The target is a bacterial DNA binding domain protein of the excisionase family.

Target sequence: MSEVLADDVRLLREALAGPDDAVNVTLTLPRDSAQKVLALLGAERTTGAVVVPAKELFTTTEAANLLGLSRGMLMKHVNAGDLAHVMVGTHHRIPARALAEFERARREKRAEAAAALASFSNEVGLVD

Starting minibinder sequence: MKVIKKALVSTIDPDGDKYTGEVYFYDNDYIGVIGDDFVVMVSSNNKPPPFYLEPKVKEVYITKLSEKELVLKIDGKEYKLFFEEFIQ

A model of the two together, with the target as the first chain:
Amino acid sequence: MSEVLADDVRLLREALAGPDDAVNVTLTLPRDSAQKVLALLGAERTTGAVVVPAKELFTTTEAANLLGLSRGMLMKHVNAGDLAHVMVGTHHRIPARALAEFERARREKRAEAAAALASFSNEVGLVD
Amino acid sequence: MKVIKKALVSTIDPDGDKYTGEVYFYDNDYIGVIGDDFVVMVSSNNKPPPFYLEPKVKEVYITKLSEKELVLKIDGKEYKLFFEEFIQ
Repeated sequence: MSEVLADDVRLLREALAGPDDAVNVTLTLPRDSAQKVLALLGAERTTGAVVVPAKELFTTTEAANLLGLSRGMLMKHVNAGDLAHVMVGTHHRIPARALAEFERARREKRAEAAAALASFSNEVGLVD
Repeated sequence: MKVIKKALVSTIDPDGDKYTGEVYFYDNDYIGVIGDDFVVMVSSNNKPPPFYLEPKVKEVYITKLSEKELVLKIDGKEYKLFFEEFIQ
């Protein structure tokens, strides 16, 4: 009983270490603990945990490969708050939505950078 | 100025971290480089541009340019960019 709850507390604490307003975590709770969580959610307007199927979460290595980054670079973005994540035990996991949002933002920034490079040439008269 | 070709690159930053990037070759001697956290314009003969785009950097050099790679020094930090694909 307390051993399972201790693990749940550790998992939730690790998930809350992330920068996001919403936390995605999967917990296995003793029945009486689940009833207390239900009562808390019913009595309090909280930003609660969202139960996400494991197939919608990616490891940091998987996420890095999908985004064309080294794992180290992915972690720099996670730590900077650029990429949403959850903790499952000691493991960082990246929700599929977070990957899509990161890719969209990166694509937009790169399009803006390309336009800025073109404008730079015109401003300084380097075109001949 | 006109882009005469574009390259997709694999970049290794000073910390050894890897990410994708883009390089634009212009019809003058200038090369535009887009990394993960920088956008710079540099000439092949290392003349500094009138201004740097982002971040605010004081110095950008090309230390190597070949058919296979571009190596930059940005404010004393080395970035290696390996050409993966060229697009006209």

Nothing was measured at the bench: every structure and every effect on binding described here is a model's prediction.

The first step assessed L53N, and the binder was predicted to perform like the starting design. The swap put a polar amide in place of a hydrophobic side chain in a binder loop. Neither version settled convincingly on the target, so there were no contacts to interpret, and the start remained the running best.

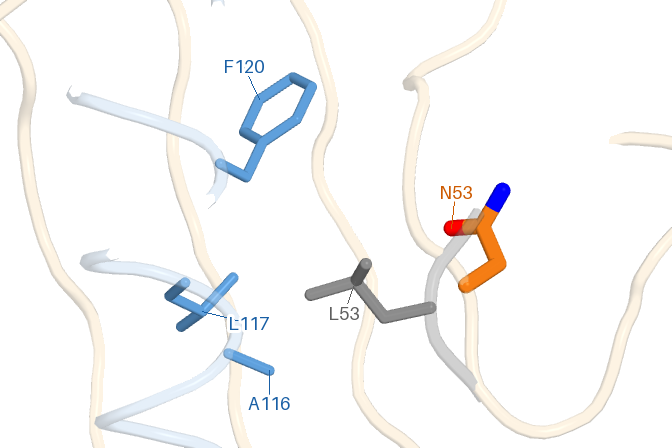
L53N with target Ala116, Leu117 and Phe120; in the close-ups the old side chain is gray, the new one orange and the target's residues blue. Dashes in these pictures mark polar contacts in a single prediction; the text goes by what most predictions agree on, which may be fewer bonds.

Following M1F, the modelled complex was less stable. A rigid aromatic ring replaced the flexible methionine at the binder's N terminus, but the binder's placement remained uncertain and offered no explanation for the loss. Met1 stayed.

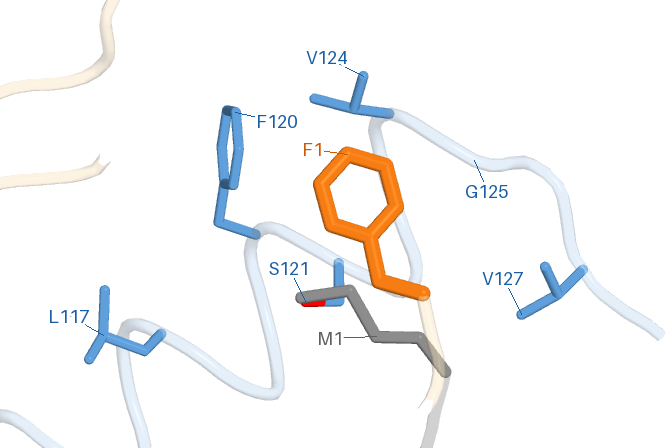
M1F with target Leu117, Phe120, Ser121 and Val124.

K18Y+T20N greatly strengthened predicted binding. With these swaps in its second strand, the binder took up a well-defined position. Tyr18 lay against target Leu69 and Ser70 and hydrogen bonded to Ser70, including backbone to backbone, while the backbone of Asn20 hydrogen bonded to target Arg110. An exposed strand edge is a natural partner for a target loop, and losing the lysine may have eased the approach to a basic surface. The swaps could not be credited separately, and both went into the running best.

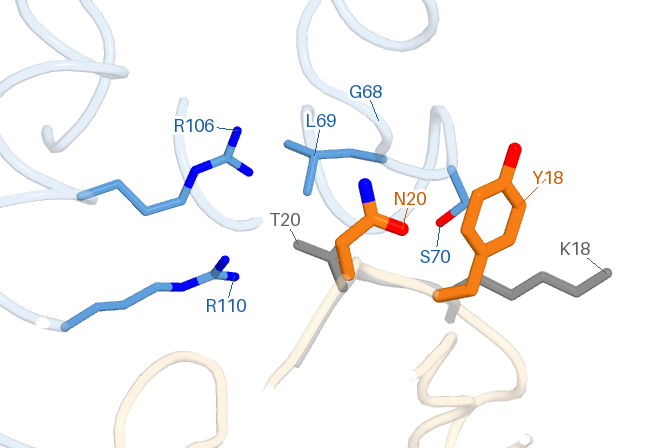
K18Y+T20N with target Gly68, Leu69, Ser70, Arg106 and Arg110.

With Y52V, the binder was predicted to perform like the running best. Neither the tyrosine nor the smaller valine at this loop position held a lasting contact with the target, which probably explains the indifference. Binder Pro50 lost its contact with target Phe120 at no evident cost, and the swap was not kept.

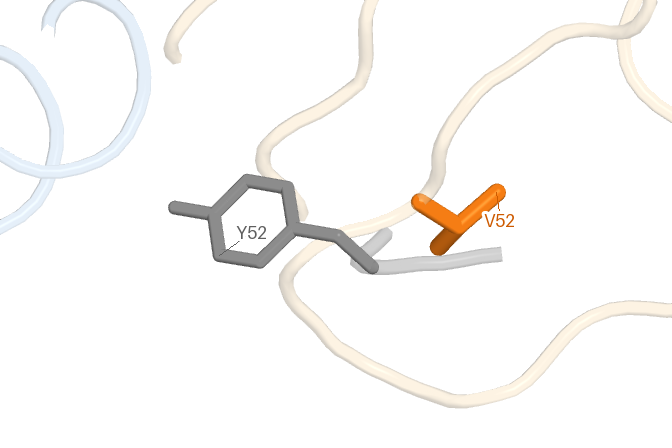
Y52V, with the old binder laid onto the new pose and no target residue near enough to draw.

After P50A, the computed complex was about equally stable. Binder Pro50 had rested against Phe120 and Val124 on a target helix; alanine made no persistent contact, and binder Met1 also came away from Phe120. These hydrophobic contacts seemed to contribute little at this stage. The running best kept its proline.

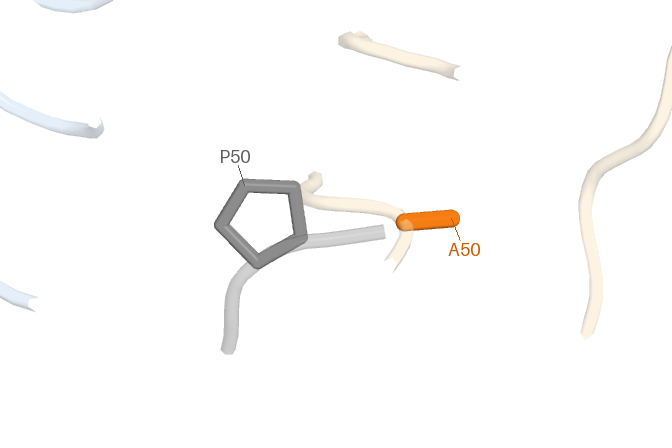
P50A, with the old binder laid onto the new pose and no target residue near enough to draw.

Y18H+Y30V+I34D greatly weakened predicted binding, and the binder no longer had a reliable placement. Tyr18 had held the target loop at Leu69 and Ser70, while in the binder's third strand Tyr30 had met target Phe120 and Ile34 had covered target Ala113, Ala114 and Leu117. Burying an aspartate against that nonpolar patch would be costly, making I34D a plausible culprit, although the other swaps could have contributed. All three were discarded.

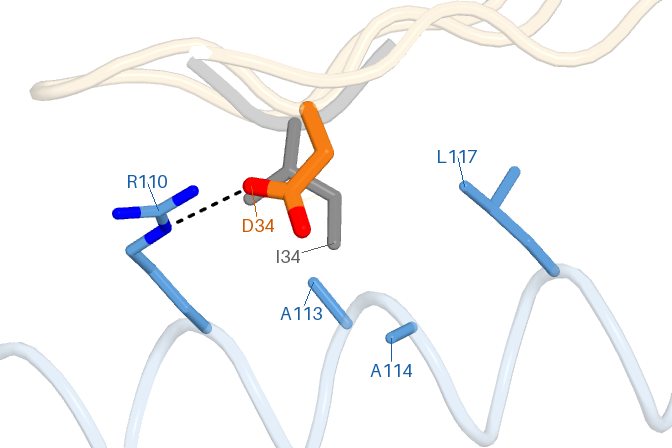
I34D with target Arg110, Ala113, Ala114 and Leu117.

When P49L was assessed, the binder outperformed the running best in the model. Neither proline nor leucine at this loop position touched the target consistently, but binder Tyr30 gained a contact with target Val124. Removing one of a run of prolines may have let the loop relax and the neighboring sheet sit better, though the contacts did not establish this. Leu49 was carried forward.

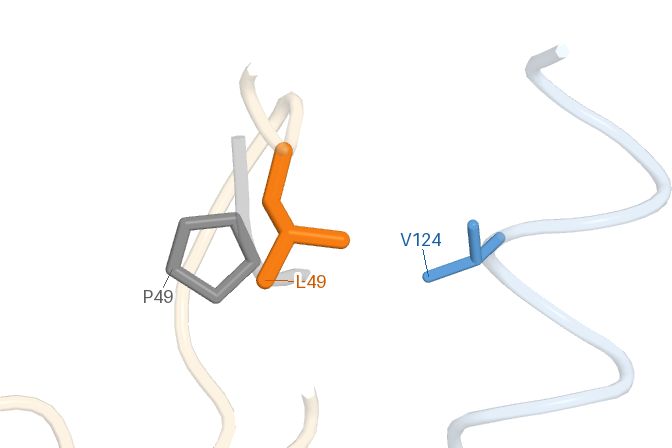
P49L with target Val124.

Following D13K+E22R+M41R, the modelled complex was far less stable and lost its defined arrangement. Binder Asp13 had touched target Met73 and formed a salt bridge with Lys76, Glu22 had grazed target Arg110, and Met41 had nestled among target Leu117, Phe120 and Ser121. The swaps thus set positive charges against basic residues and put another on a largely hydrophobic patch. Any of these could have done the damage, and none was kept.

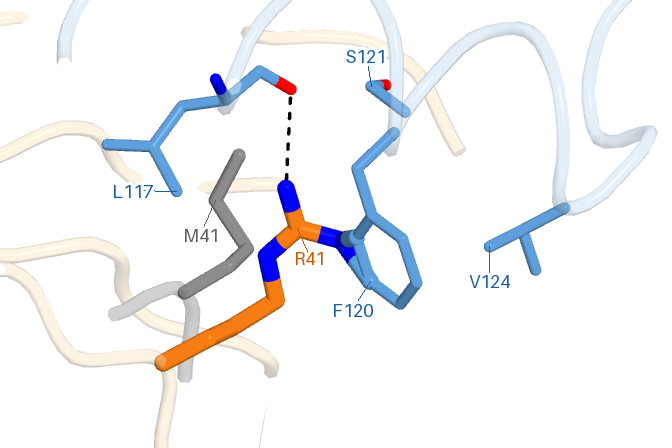
M41R with target Leu117, Phe120, Ser121 and Val124.

Y19S strengthened predicted binding. Serine in the binder's second strand kept the contact that tyrosine had made with target Met73. Elsewhere, binder Asp36 gained a contact with target His77 and a salt bridge with Arg110, and binder Leu53 shifted from target Ala116 to Leu117. The bulky ring may have been holding the surfaces apart. Ser19 joined the running best.

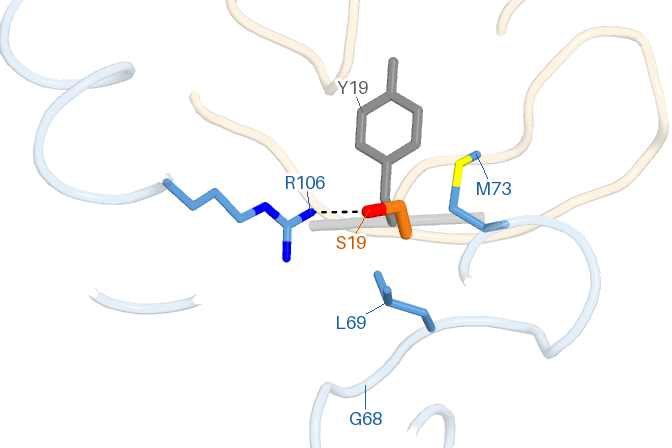
Y19S with target Gly68, Leu69, Met73 and Arg106.

With D36L, the binder was predicted to underperform the running best. From its loop, Asp36 had hydrogen bonded to target His77 and formed salt bridges with Arg106 and Arg110. Leucine still lay against target Met73, His77 and Arg106 but could make none of those polar bonds, which suggested that this site needed the carboxylate more than it needed filling. Asp36 stayed.

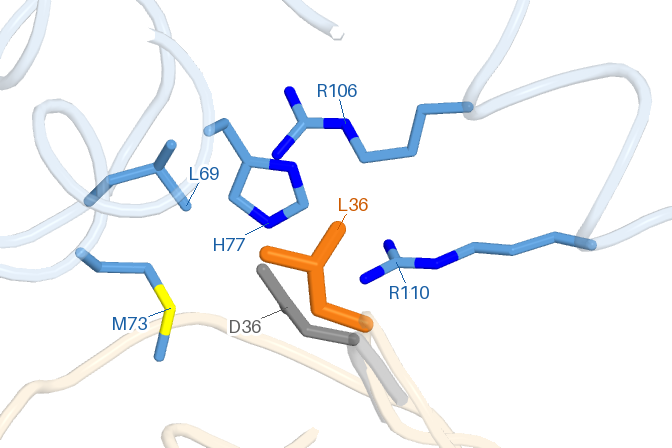
D36L with target Met73, His77, Arg106 and Arg110.

After Y52F, the computed complex was about as stable as before. With or without the hydroxyl, this binder loop residue only brushed target Phe120. Binder Asp15 lost a contact with target Lys76 without an apparent penalty, and the running best was unchanged.

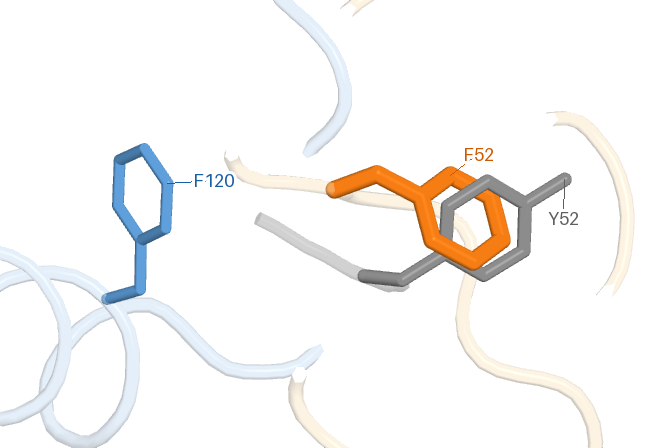
Y52F with target Phe120.

N28K+F51R+Y52F strengthened predicted binding. Binder Asn28 had made no lasting contact, whereas Lys28 reached from its loop to hydrogen bond with the backbone of Gly125 and Asp128 at the target's C terminus. Binder Phe51 had touched target Phe120 and Val124; Arg51 kept Phe120 and added a salt bridge with Glu123. Binder Met1 also gained backbone hydrogen bonds to target Ser121 and Asn122, and a contact with Gly125.

Phe52 still only skimmed target Phe120 and had made little difference alone. The gain therefore probably came from one or both of the long basic side chains, which suited this acidic end of the target. All three swaps were carried forward.

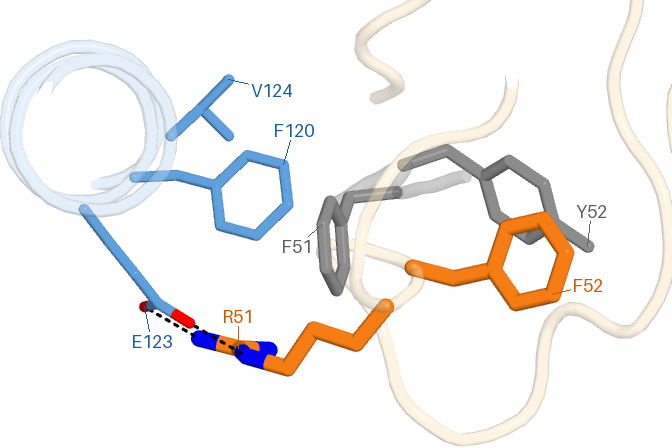
F51R+Y52F with target Phe120, Glu123 and Val124.

When M41Y was assessed, the modelled binder performed like the running best. In the fourth strand, tyrosine kept methionine's contacts with target Leu117, Phe120 and Ser121, reached Val124 and hydrogen bonded to Ser121. However, binder Met1 lost its backbone bond to target Ser121, and binder Lys28 lost its bond to target Gly125. Gains and losses may have cancelled, and Met41 was retained.

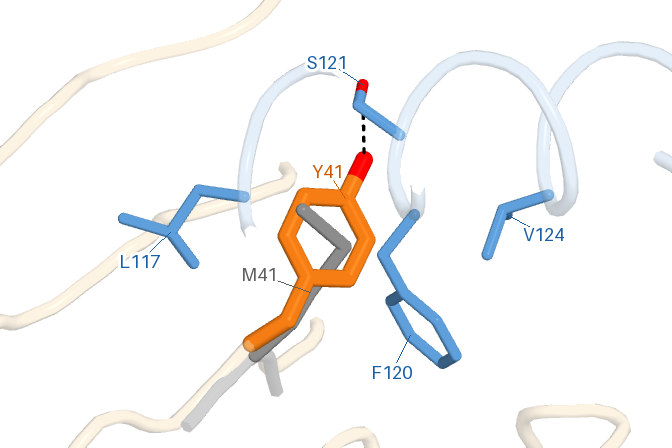
M41Y with target Leu117, Phe120, Ser121 and Val124.

Following V3L+I74V+F83Y, the predicted stability of the complex was about the same. These conservative swaps lay in the binder's N-terminal loop and its sixth and seventh strands, and none engaged the target steadily before or after. Binder Met1 and Lys28 lost some hold on the target's C-terminal end, apparently without consequence. The swaps were not adopted.

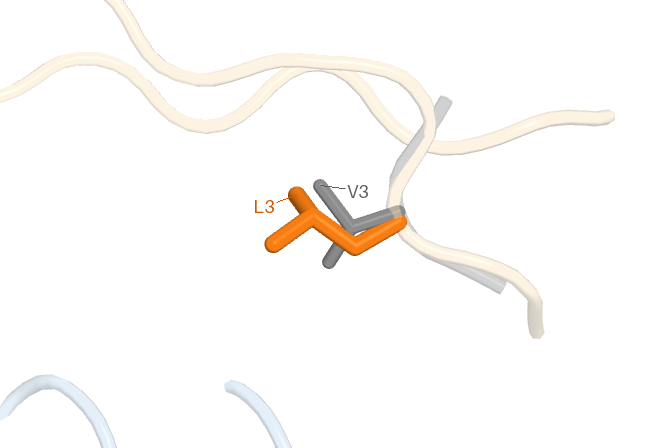
V3L, with no target residue near enough to draw.

G32Y weakened predicted binding. Gly32, in the binder's third strand, had only just reached target Leu117. Tyrosine lay against target Ala113 and Leu117 and hydrogen bonded to the Ala113 backbone, but binder Met1 lost its contacts with target Ser121 and Asn122. Although new contacts appeared elsewhere too, the ring may have wedged the helix out of its preferred seat on the sheet. Gly32 stayed.

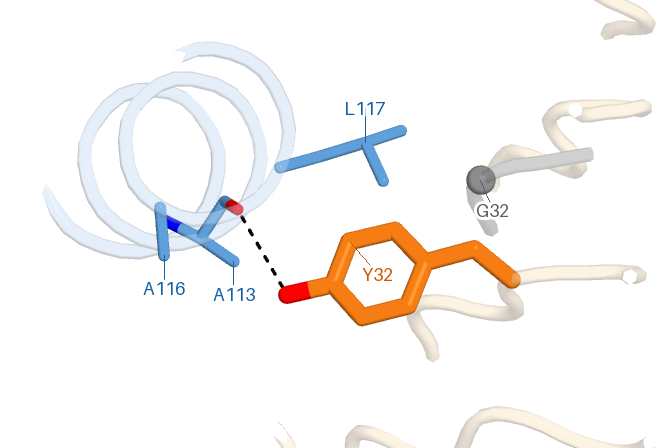
G32Y with target Ala113, Ala116 and Leu117.

With M1L+D13S+Y24V, the binder was predicted to fall far short of the running best. Binder Met1 had engaged target Ser121, Asn122, Val124 and Gly125, and Leu1 held none of them. Ser13 gave up the salt bridge to target Lys76 and only grazed Met73, while Val24, in the second strand, no longer reached target Leu117 as tyrosine had. Both ends and the middle of the interface suffered together, so no single swap could be blamed, and the set was dropped.

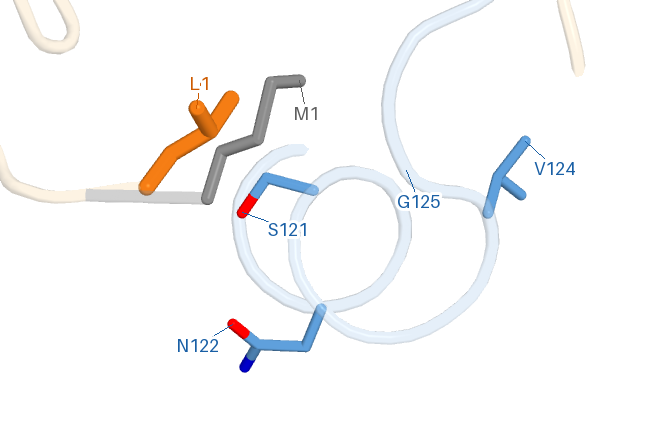
M1L with target Ser121, Asn122, Val124 and Gly125.

After Y18T, the modelled complex was about equally stable. Threonine gave up the ring's packing against target Leu69 and Ser70, but kept the main-chain hydrogen bonds to Ser70 and added a bond to that residue's backbone. This suggested that the position worked largely through hydrogen bonding and did not require an aromatic ring. Tyr18 was retained.

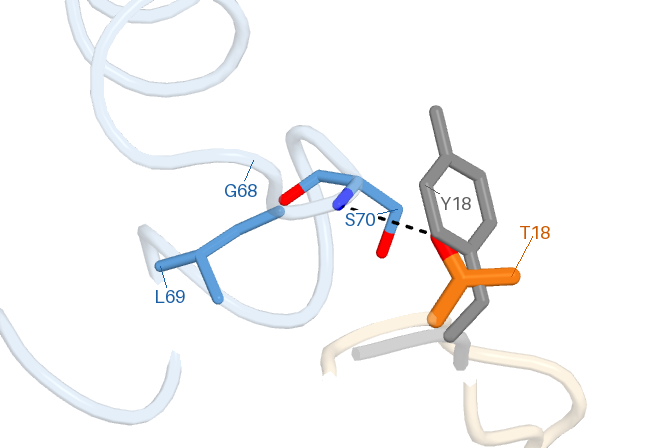
Y18T with target Gly68, Leu69 and Ser70.

The best design overall was the one reached with N28K+F51R+Y52F, which also carried K18Y, T20N, P49L and Y19S. It was predicted to bind far better than the start, through a confidently modelled interface.

Final sequence: MKVIKKALVSTIDPDGDYSNGEVYFYDKDYIGVIGDDFVVMVSSNNKPLPRFLEPKVKEVYITKLSEKELVLKIDGKEYKLFFEEFIQ

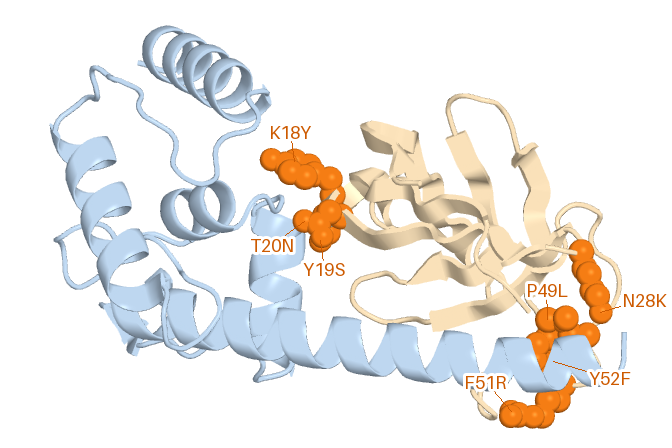
The final complex, with the target pale blue, the binder pale orange and the side chains that differ from the start as orange spheres.

Taken together, the predictions favored a binder that matched three regions of the target. At the Ser70 loop and the basic surface beside it, they favored a strand offering backbone hydrogen bonds, with tyrosine or threonine at binder position 18, a small serine at 19 and Asn20 bonding to target Arg106 and Arg110. Acidic side chains suited this region: binder Asp13, Asp15 and Asp17 paired with target Lys76, and binder Asp36, whose value was tested on its own, with both arginines.

Along the target helix from Ala113 to Val124, the favored surface was largely hydrophobic. It was built from binder Tyr24, Tyr30, Ile34, Val39 and Leu53, with methionine or tyrosine at 41 and room left by Gly32. Binder Leu49, which met target Val124 in the final model, was preferred to proline. At the acidic C terminus, the predictions favored basic residues, with binder Arg51 at target Glu123 and binder Lys28 and Lys47 at target Asp128, while binder Met1 held the nearby helix.

The predictions argued against a hydrophobic replacement for binder Asp36 and against bulky rings at binder positions 19 and 32. Less certainly, since these swaps came in groups, they disfavored positive charge facing target Lys76 and Arg110, any charge on the Leu117 patch, and trimming the binder side chains that reached these sites.